Student: The target is tryptophanase from Mycolicibacterium fortuitum.

Target sequence: MNRSLELSLAWDLVESATRYLSPETRAWLCAHIGAGELDTAIRTVLPRLAAHKAELPEGVVVGLQDWLRGYEGSA

Starting antibody Fv: VH: QVQLQQSAAELARPGASVKMSCKASGYIFTGSDAHWVKQRPGQGLEWIGYILPEIGDAEYNQNFKDKTTLTADKSSSTAYMQLNSLTSEDSAVYYCARGGLLGRFEYWGQGTLVTVSA VL: DIVLTQSPASLAVSLGQRATISCRASESVKWVGFSLMNWFQQTPGQPPKLLIYGASKLESGVPARFSGSGSGTDFSLNIHPMEEDDTAMYFCQQGLIPPPTFGGGTKLEIK

Modelled complex:
Amino acid sequence: MNRSLELSLAWDLVESATRYLSPETRAWLCAHIGAGELDTAIRTVLPRLAAHKAELPEGVVVGLQDWLRGYEGSA
Amino acid sequence: QVQLQQSAAELARPGASVKMSCKASGYIFTGSDAHWVKQRPGQGLEWIGYILPEIGDAEYNQNFKDKTTLTADKSSSTAYMQLNSLTSEDSAVYYCARGGLLGRFEYWGQGTLVTVSA
Amino acid sequence: DIVLTQSPASLAVSLGQRATISCRASESVKWVGFSLMNWFQQTPGQPPKLLIYGASKLESGVPARFSGSGSGTDFSLNIHPMEEDDTAMYFCQQGLIPPPTFGGGTKLEIK
Repeated sequence: MNRSLELSLAWDLVESATRYLSPETRAWLCAHIGAGELDTAIRTVLPRLAAHKAELPEGVVVGLQDWLRGYEGSA
Repeated sequence: QVQLQQSAAELARPGASVKMSCKASGYIFTGSDAHWVKQRPGQGLEWIGYILPEIGDAEYNQNFKDKTTLTADKSSSTAYMQLNSLTSEDSAVYYCARGGLLGRFEYWGQGTLVTVSA
Repeated sequence: DIVLTQSPASLAVSLGQRATISCRASESVKWVGFSLMNWFQQTPGQPPKLLIYGASKLESGVPARFSGSGSGTDFSLNIHPMEEDDTAMYFCQQGLIPPPTFGGGTKLEIK
């Protein structure tokens, strides 16, 4: 997944998770995304979405599935 | 090389508290959750909780939220777990683990044995 | 909490044969097309060792004789051929819904 698509995915995931995040955690995620630390941000937000079996917009699901394939290959 | 080094075995009396440590190396400590897992002798594994070291946010298994306190020290790359009001049911090996993607616990500490006896 | 029920509790398998361990989840561990079931091996005095993640993905450095299958609620770990070093406890673990939970374990030994 290229950097631009990964950035969009990270923001979309944080938006989808907003109701499950403390203000402190959301601020932390936003700061990491702004600093380009996208892998860290995605890894942190995903468990919260998964825990609630959050329904994600189809475009976000496709992007997440693509990111997860790349993560598996990168280890 | 990722390594989680846990503190030495603890011997304690009922009603006491113990605090154990898990020192991380070989990765960016603040970039991963630190998880804790309990294993009683000859039994299965129970997840206790995790801490996000950068923020100090902790999430607990409901069964442990009145028993445990999770903390972290960013400067020493060390996670801590305190067990309170010890009983014989708290006698177990306690593991720390580096949080992986979606519950993938690839890296574990060697465990800290806690023995609670009268 | 998602309860994971492993069967059998104990299994003896001859060298070179197939060992199959089952794990059933009390509710689906599938999210966005991934089944978040992991398998661990544990020898006495050692921490758990991850074998399989995401139901079927082989962890780096784990021998190919280990394989995982299943989706949703029903999962299996297969070991073929059985070797002496495979004598251990085996646990399934779901990583989807907090708290992460583990199966009760299966003791596998050489017959």

Tutor: Every structure here is a model of the complex, and every binding outcome is predicted from such models rather than measured.

Student: With each chain numbered sequentially, H: and L: marking the heavy and light chains and target residues left unprefixed, what do L:S28Y, L:W31F and L:I97T do?

Tutor: L:S28 has a backbone hydrogen bond with K53, which L:I97 also contacts. L:W31 lies against L46, L49, A50, K53, L56 and L64 and hydrogen-bonds to the A54 backbone. The variant is computed to be unfavorable. L:T97 still meets K53, but L:Y28 loses contact and L:F31 keeps only L49 and A50. Phenylalanine, smaller and without an indole NH, probably fits this patch less well.

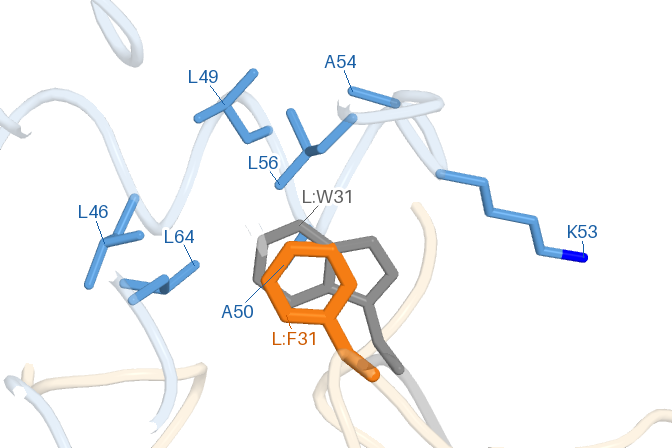
L:W31F near L49, A50 and A54, with the old side chain gray, the new orange and target residues blue. Here and below, any dashes link polar atoms that lie close in one sampled model; the description keeps to bonds found in a majority of the models.

Student: What about H:G31A with L:G33F?

Tutor: H:G31 grazes T40, and L:G33 has no stable partner. This pair is computed to be favorable and becomes the template, the basis for further replacements. L:F33 covers V61, L64, Q65 and L68, while H:A31 makes only faint contacts. Burying that largely nonpolar helical surface likely helps.

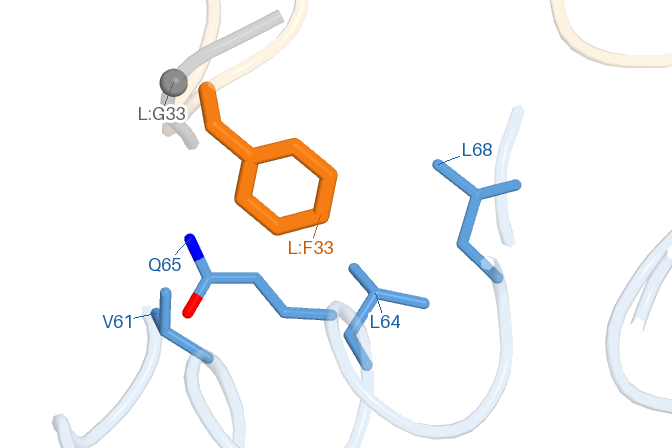
L:G33F beside V61, L64, Q65 and L68.

Student: And H:D57Y, L:V32P and L:F33L on that template?

Tutor: H:D57 hydrogen-bonds to S22 and T25, L:V32 brushes L56 and V61, and L:F33 covers the surface just described. Together they are computed to be unfavorable. L:P32 meets V61 and L64, but L:L33 retains only V61 and H:Y57 merely skims R48. The lost hydrogen bonds and aromatic coverage may both matter.

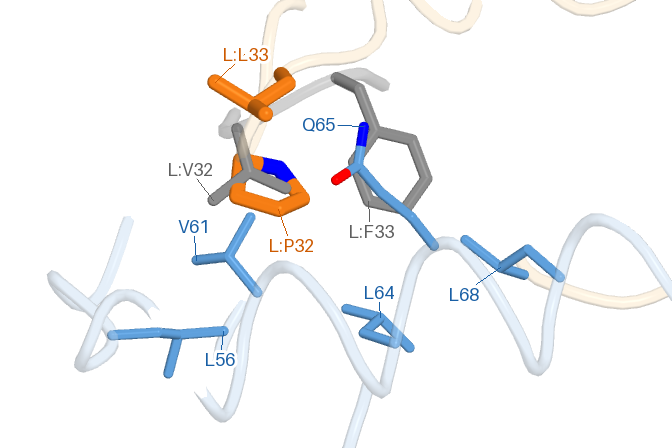
L:F33L and L:V32P with L56, V61, L64, Q65 and L68.

Student: How do L:F33W and L:L96Y fare?

Tutor: L:F33 rests on V61, L64, Q65 and L68, and L:L96 on A50 and K53. The result is computed to be strongly unfavorable. The binder cannot be placed reliably, so crowding by the larger rings is only a guess.

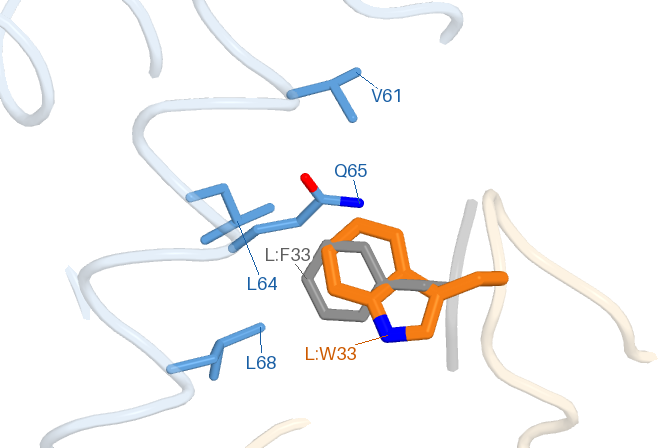
L:F33W with V61, L64, Q65 and L68.

Student: What follows from H:L52F, H:E54Q and L:S28R?

Tutor: H:L52 and H:E54 lean on W28, the glutamate also hydrogen-bonding to it, and L:S28 bonds to K53. This variant is computed to be unfavorable. H:F52 adds T25 and T44, but the hydrogen bonds to W28 and K53 disappear, perhaps outweighing the extra packing.

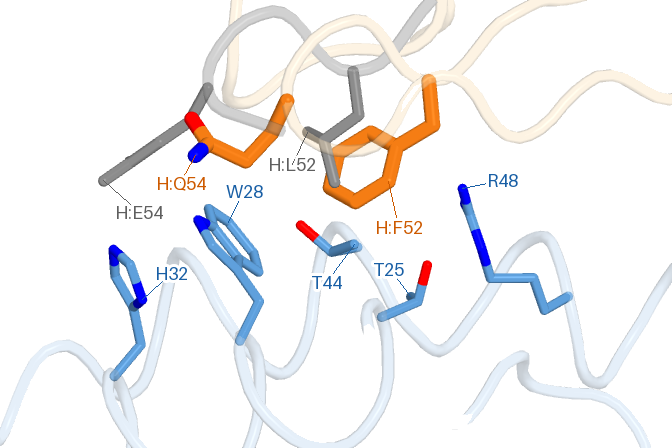
H:L52F and H:E54Q near T25, W28 and T44.

Student: And H:I55T with L:L96N?

Tutor: H:I55 contacts E24, T25 and W28, while L:L96 contacts A50 and K53. The combination is computed to be unfavorable. H:T55 keeps E24 and W28 and hydrogen-bonds to T25, whereas L:N96 only grazes its neighbors. Losing leucine's nonpolar packing is the likelier cost.

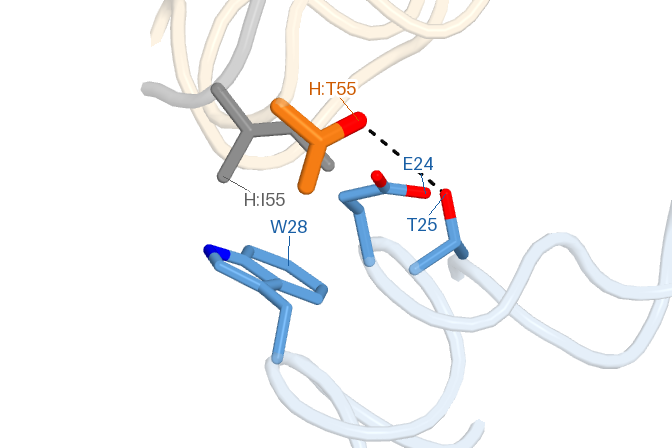
H:I55T beside E24, T25 and W28.

Student: Suppose H:I55T comes with H:D33H and L:K30N?

Tutor: H:I55 has those same partners, H:D33 forms a salt bridge with R48, and L:K30 brushes K53. These replacements are computed to be unfavorable. L:N30 still brushes K53, H:T55 holds only W28, and H:H33 makes no lasting contact. The missing charge pair plausibly hurts.

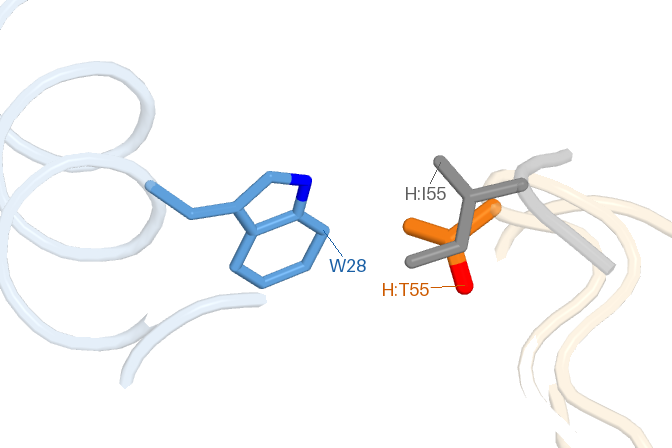
H:I55T near W28, with the old binder overlaid on the new pose.

Student: What of H:E54W, L:L36V and L:L96Y?

Tutor: H:E54 bonds to W28, L:L36 skims A50, and L:L96 sits against A50 and K53. The effect is computed to be strongly unfavorable. H:W54 meets W28 without the hydrogen bond, L:V36 loses contact, and L:Y96 keeps leucine's partners. The lost bond may contribute, but the contacts hardly explain so large a drop.

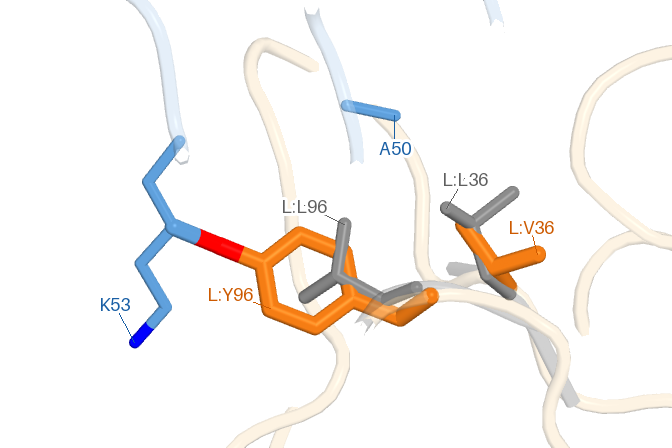
L:L96Y and L:L36V with A50 and K53.

Student: What if H:A31G accompanies L:I97E?

Tutor: H:A31 lightly touches W28, T40, R43 and T44, and L:I97 lies against K53. This is computed to be about neutral, so the template stays. L:E97 forms a salt bridge with K53, while H:G31 no longer reaches R43. A gain and a loss may cancel, or both may be small.

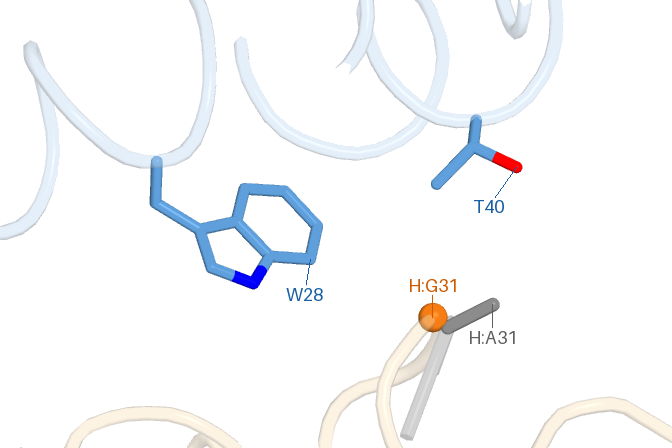
H:A31G near W28 and T40.

Student: How about H:T30I, L:I97V and L:P98L?

Tutor: H:T30 grazes W28, L:I97 contacts K53, and L:P98 rests on A51. Essentially no change is computed, and the template stands. H:I30 remains peripheral and both light-chain positions loosen. A new salt bridge from L:E27 to K53 and a backbone hydrogen bond between L:L96 and A51 may compensate.

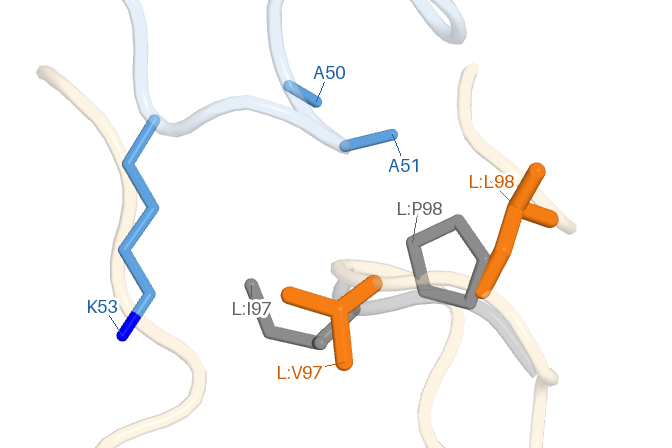
L:I97V and L:P98L beside A50, A51 and K53.

Student: And H:F29S, H:G103N and L:I97E?

Tutor: Of the old residues, only L:I97 has a consistent partner, K53. The variant is computed to be strongly favorable and becomes the template. L:E97 again pairs with K53, L:V32 settles against L56, and the L:S28 bond goes. Since L:I97E also appears in a neutral variant, it cannot simply take the credit. H:S29 and H:N103 make no stable contact, though they might influence loop shape.

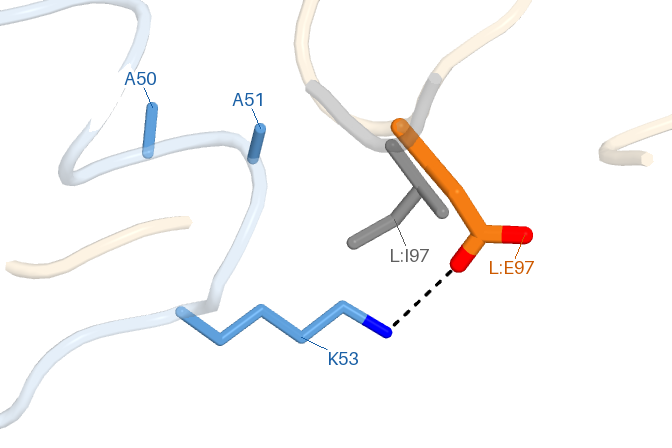
L:I97E with A50, A51 and K53.

Student: From there, what do H:I28L, H:I55T and H:G99A do?

Tutor: H:I28 has no regular partner, H:I55 meets E24, T25 and W28, and H:G99 skims R43. Computed to be favorable, all three enter the template. H:L28 brushes R43, H:A99 has no lasting contact, H:T55 keeps E24 and W28, and H:A31 now presses on W28. The cause is unclear, especially as H:I55T also occurs in unfavorable variants.

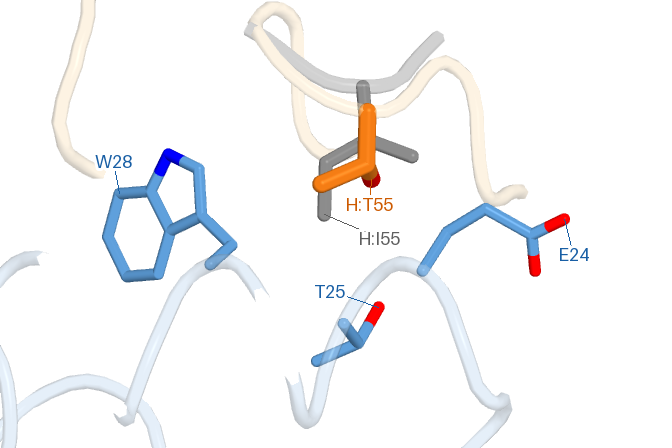
H:I55T alongside E24, T25 and W28.

Student: What happens with H:T30P, H:D33F and L:K30N?

Tutor: Here only H:D33 engages the target, through its R48 salt bridge. The set is computed to be unfavorable. H:P30 gains W28 and T40, and H:F33 gains T44, but H:Y50 slips from R48 and H:L52 from W28. The new packing apparently cannot make up for these losses and the broken bridge.

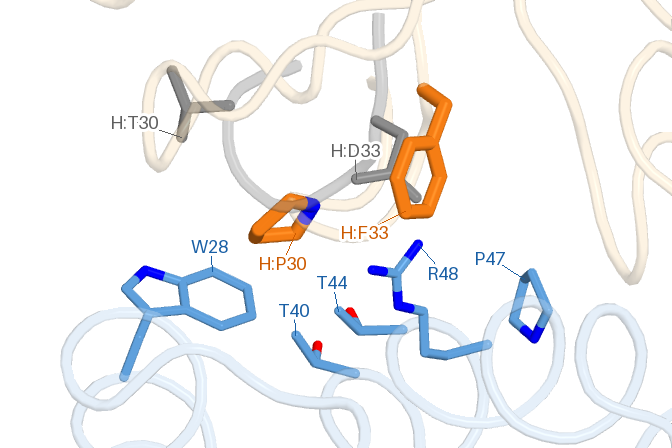
H:D33F and H:T30P near W28, T40, T44 and R48.

Student: And H:D33T, H:G100S and H:L101F?

Tutor: H:D33 pairs with R48, the H:G100 backbone hydrogen-bonds to Y71, and H:L101 lies against R43, W67 and Y71. This variant is computed to be strongly unfavorable. H:T33 disengages, H:S100 only grazes R43, and H:F101 trades Y71 for L46 and L68. Losing the hold on both R48 and Y71 is a plausible cause.

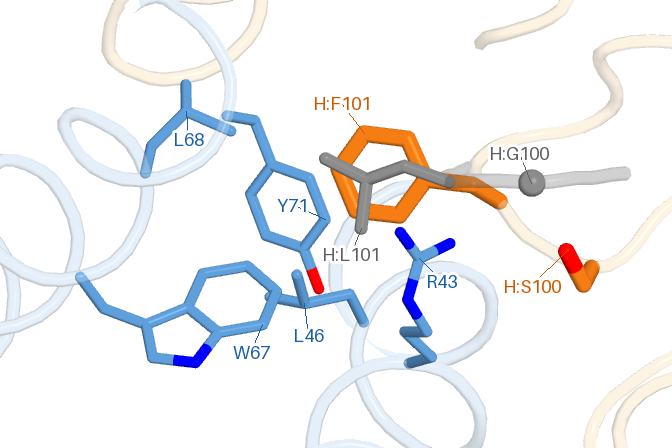
H:L101F and H:G100S with R43, L46, W67, L68 and Y71.

Student: What about H:D33G, H:T55I and L:G95T?

Tutor: H:D33 bridges to R48, H:T55 meets E24 and W28, and L:G95 has no stable partner. The outcome is computed to be strongly unfavorable. H:I55 retains only W28, and neither H:G33 nor L:T95 engages the target. Every variant replacing H:D33 loses ground, which suggests its bridge matters, although none changes it alone.

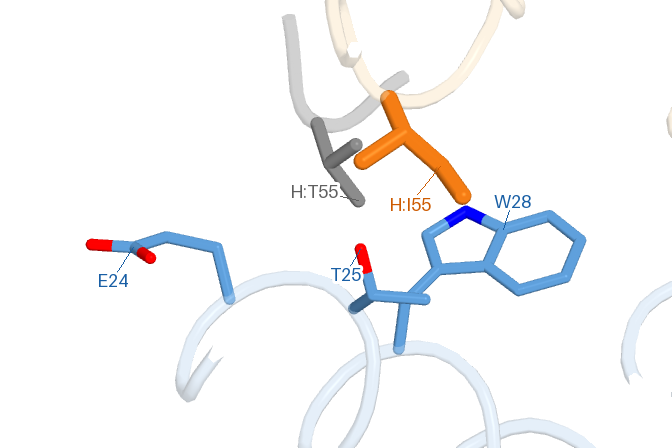
H:T55I near E24, T25 and W28.

Student: Which design comes out best overall?

Tutor: The template carrying H:I28L, H:F29S, H:G31A, H:I55T, H:G99A, H:G103N, L:G33F and L:I97E. Its predicted binding is far better than the starting design's, and its interface is modeled with confidence.

Final sequence: VH: QVQLQQSAAELARPGASVKMSCKASGYLSTASDAHWVKQRPGQGLEWIGYILPETGDAEYNQNFKDKTTLTADKSSSTAYMQLNSLTSEDSAVYYCARAGLLNRFEYWGQGTLVTVSA VL: DIVLTQSPASLAVSLGQRATISCRASESVKWVFFSLMNWFQQTPGQPPKLLIYGASKLESGVPARFSGSGSGTDFSLNIHPMEEDDTAMYFCQQGLEPPPTFGGGTKLEIK

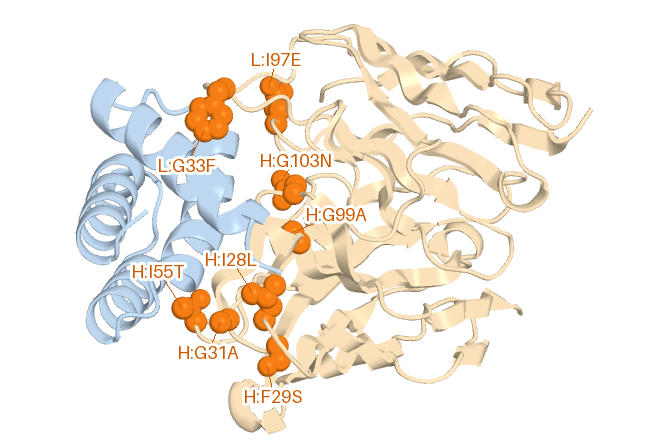
The final complex, with the target pale blue, the binder pale orange and side chains that differ from the start as orange spheres.

Student: So what does this target want from a binder?

Tutor: The predictions favor aromatic coverage of its nonpolar surface: tryptophan at L:31 against L46, L49 and A50, bonded to the A54 backbone, and phenylalanine at L:33 across V61, L64, Q65 and L68. They favor acidic partners for its basic residues, with aspartate at H:33 facing R48 and, less certainly, glutamate at L:97 facing K53.

They also favor keeping the hydrogen bonds from H:E54 to W28, H:D57 to S22 and T25, and H:G100 to Y71, along with the leucines at H:101 and L:96. Because the replacements come in groups, each preference is an inference. On that evidence, avoid trading polar anchors for bulk, shrinking L:W31, resizing L:F33, or putting tyrosine or asparagine at L:96.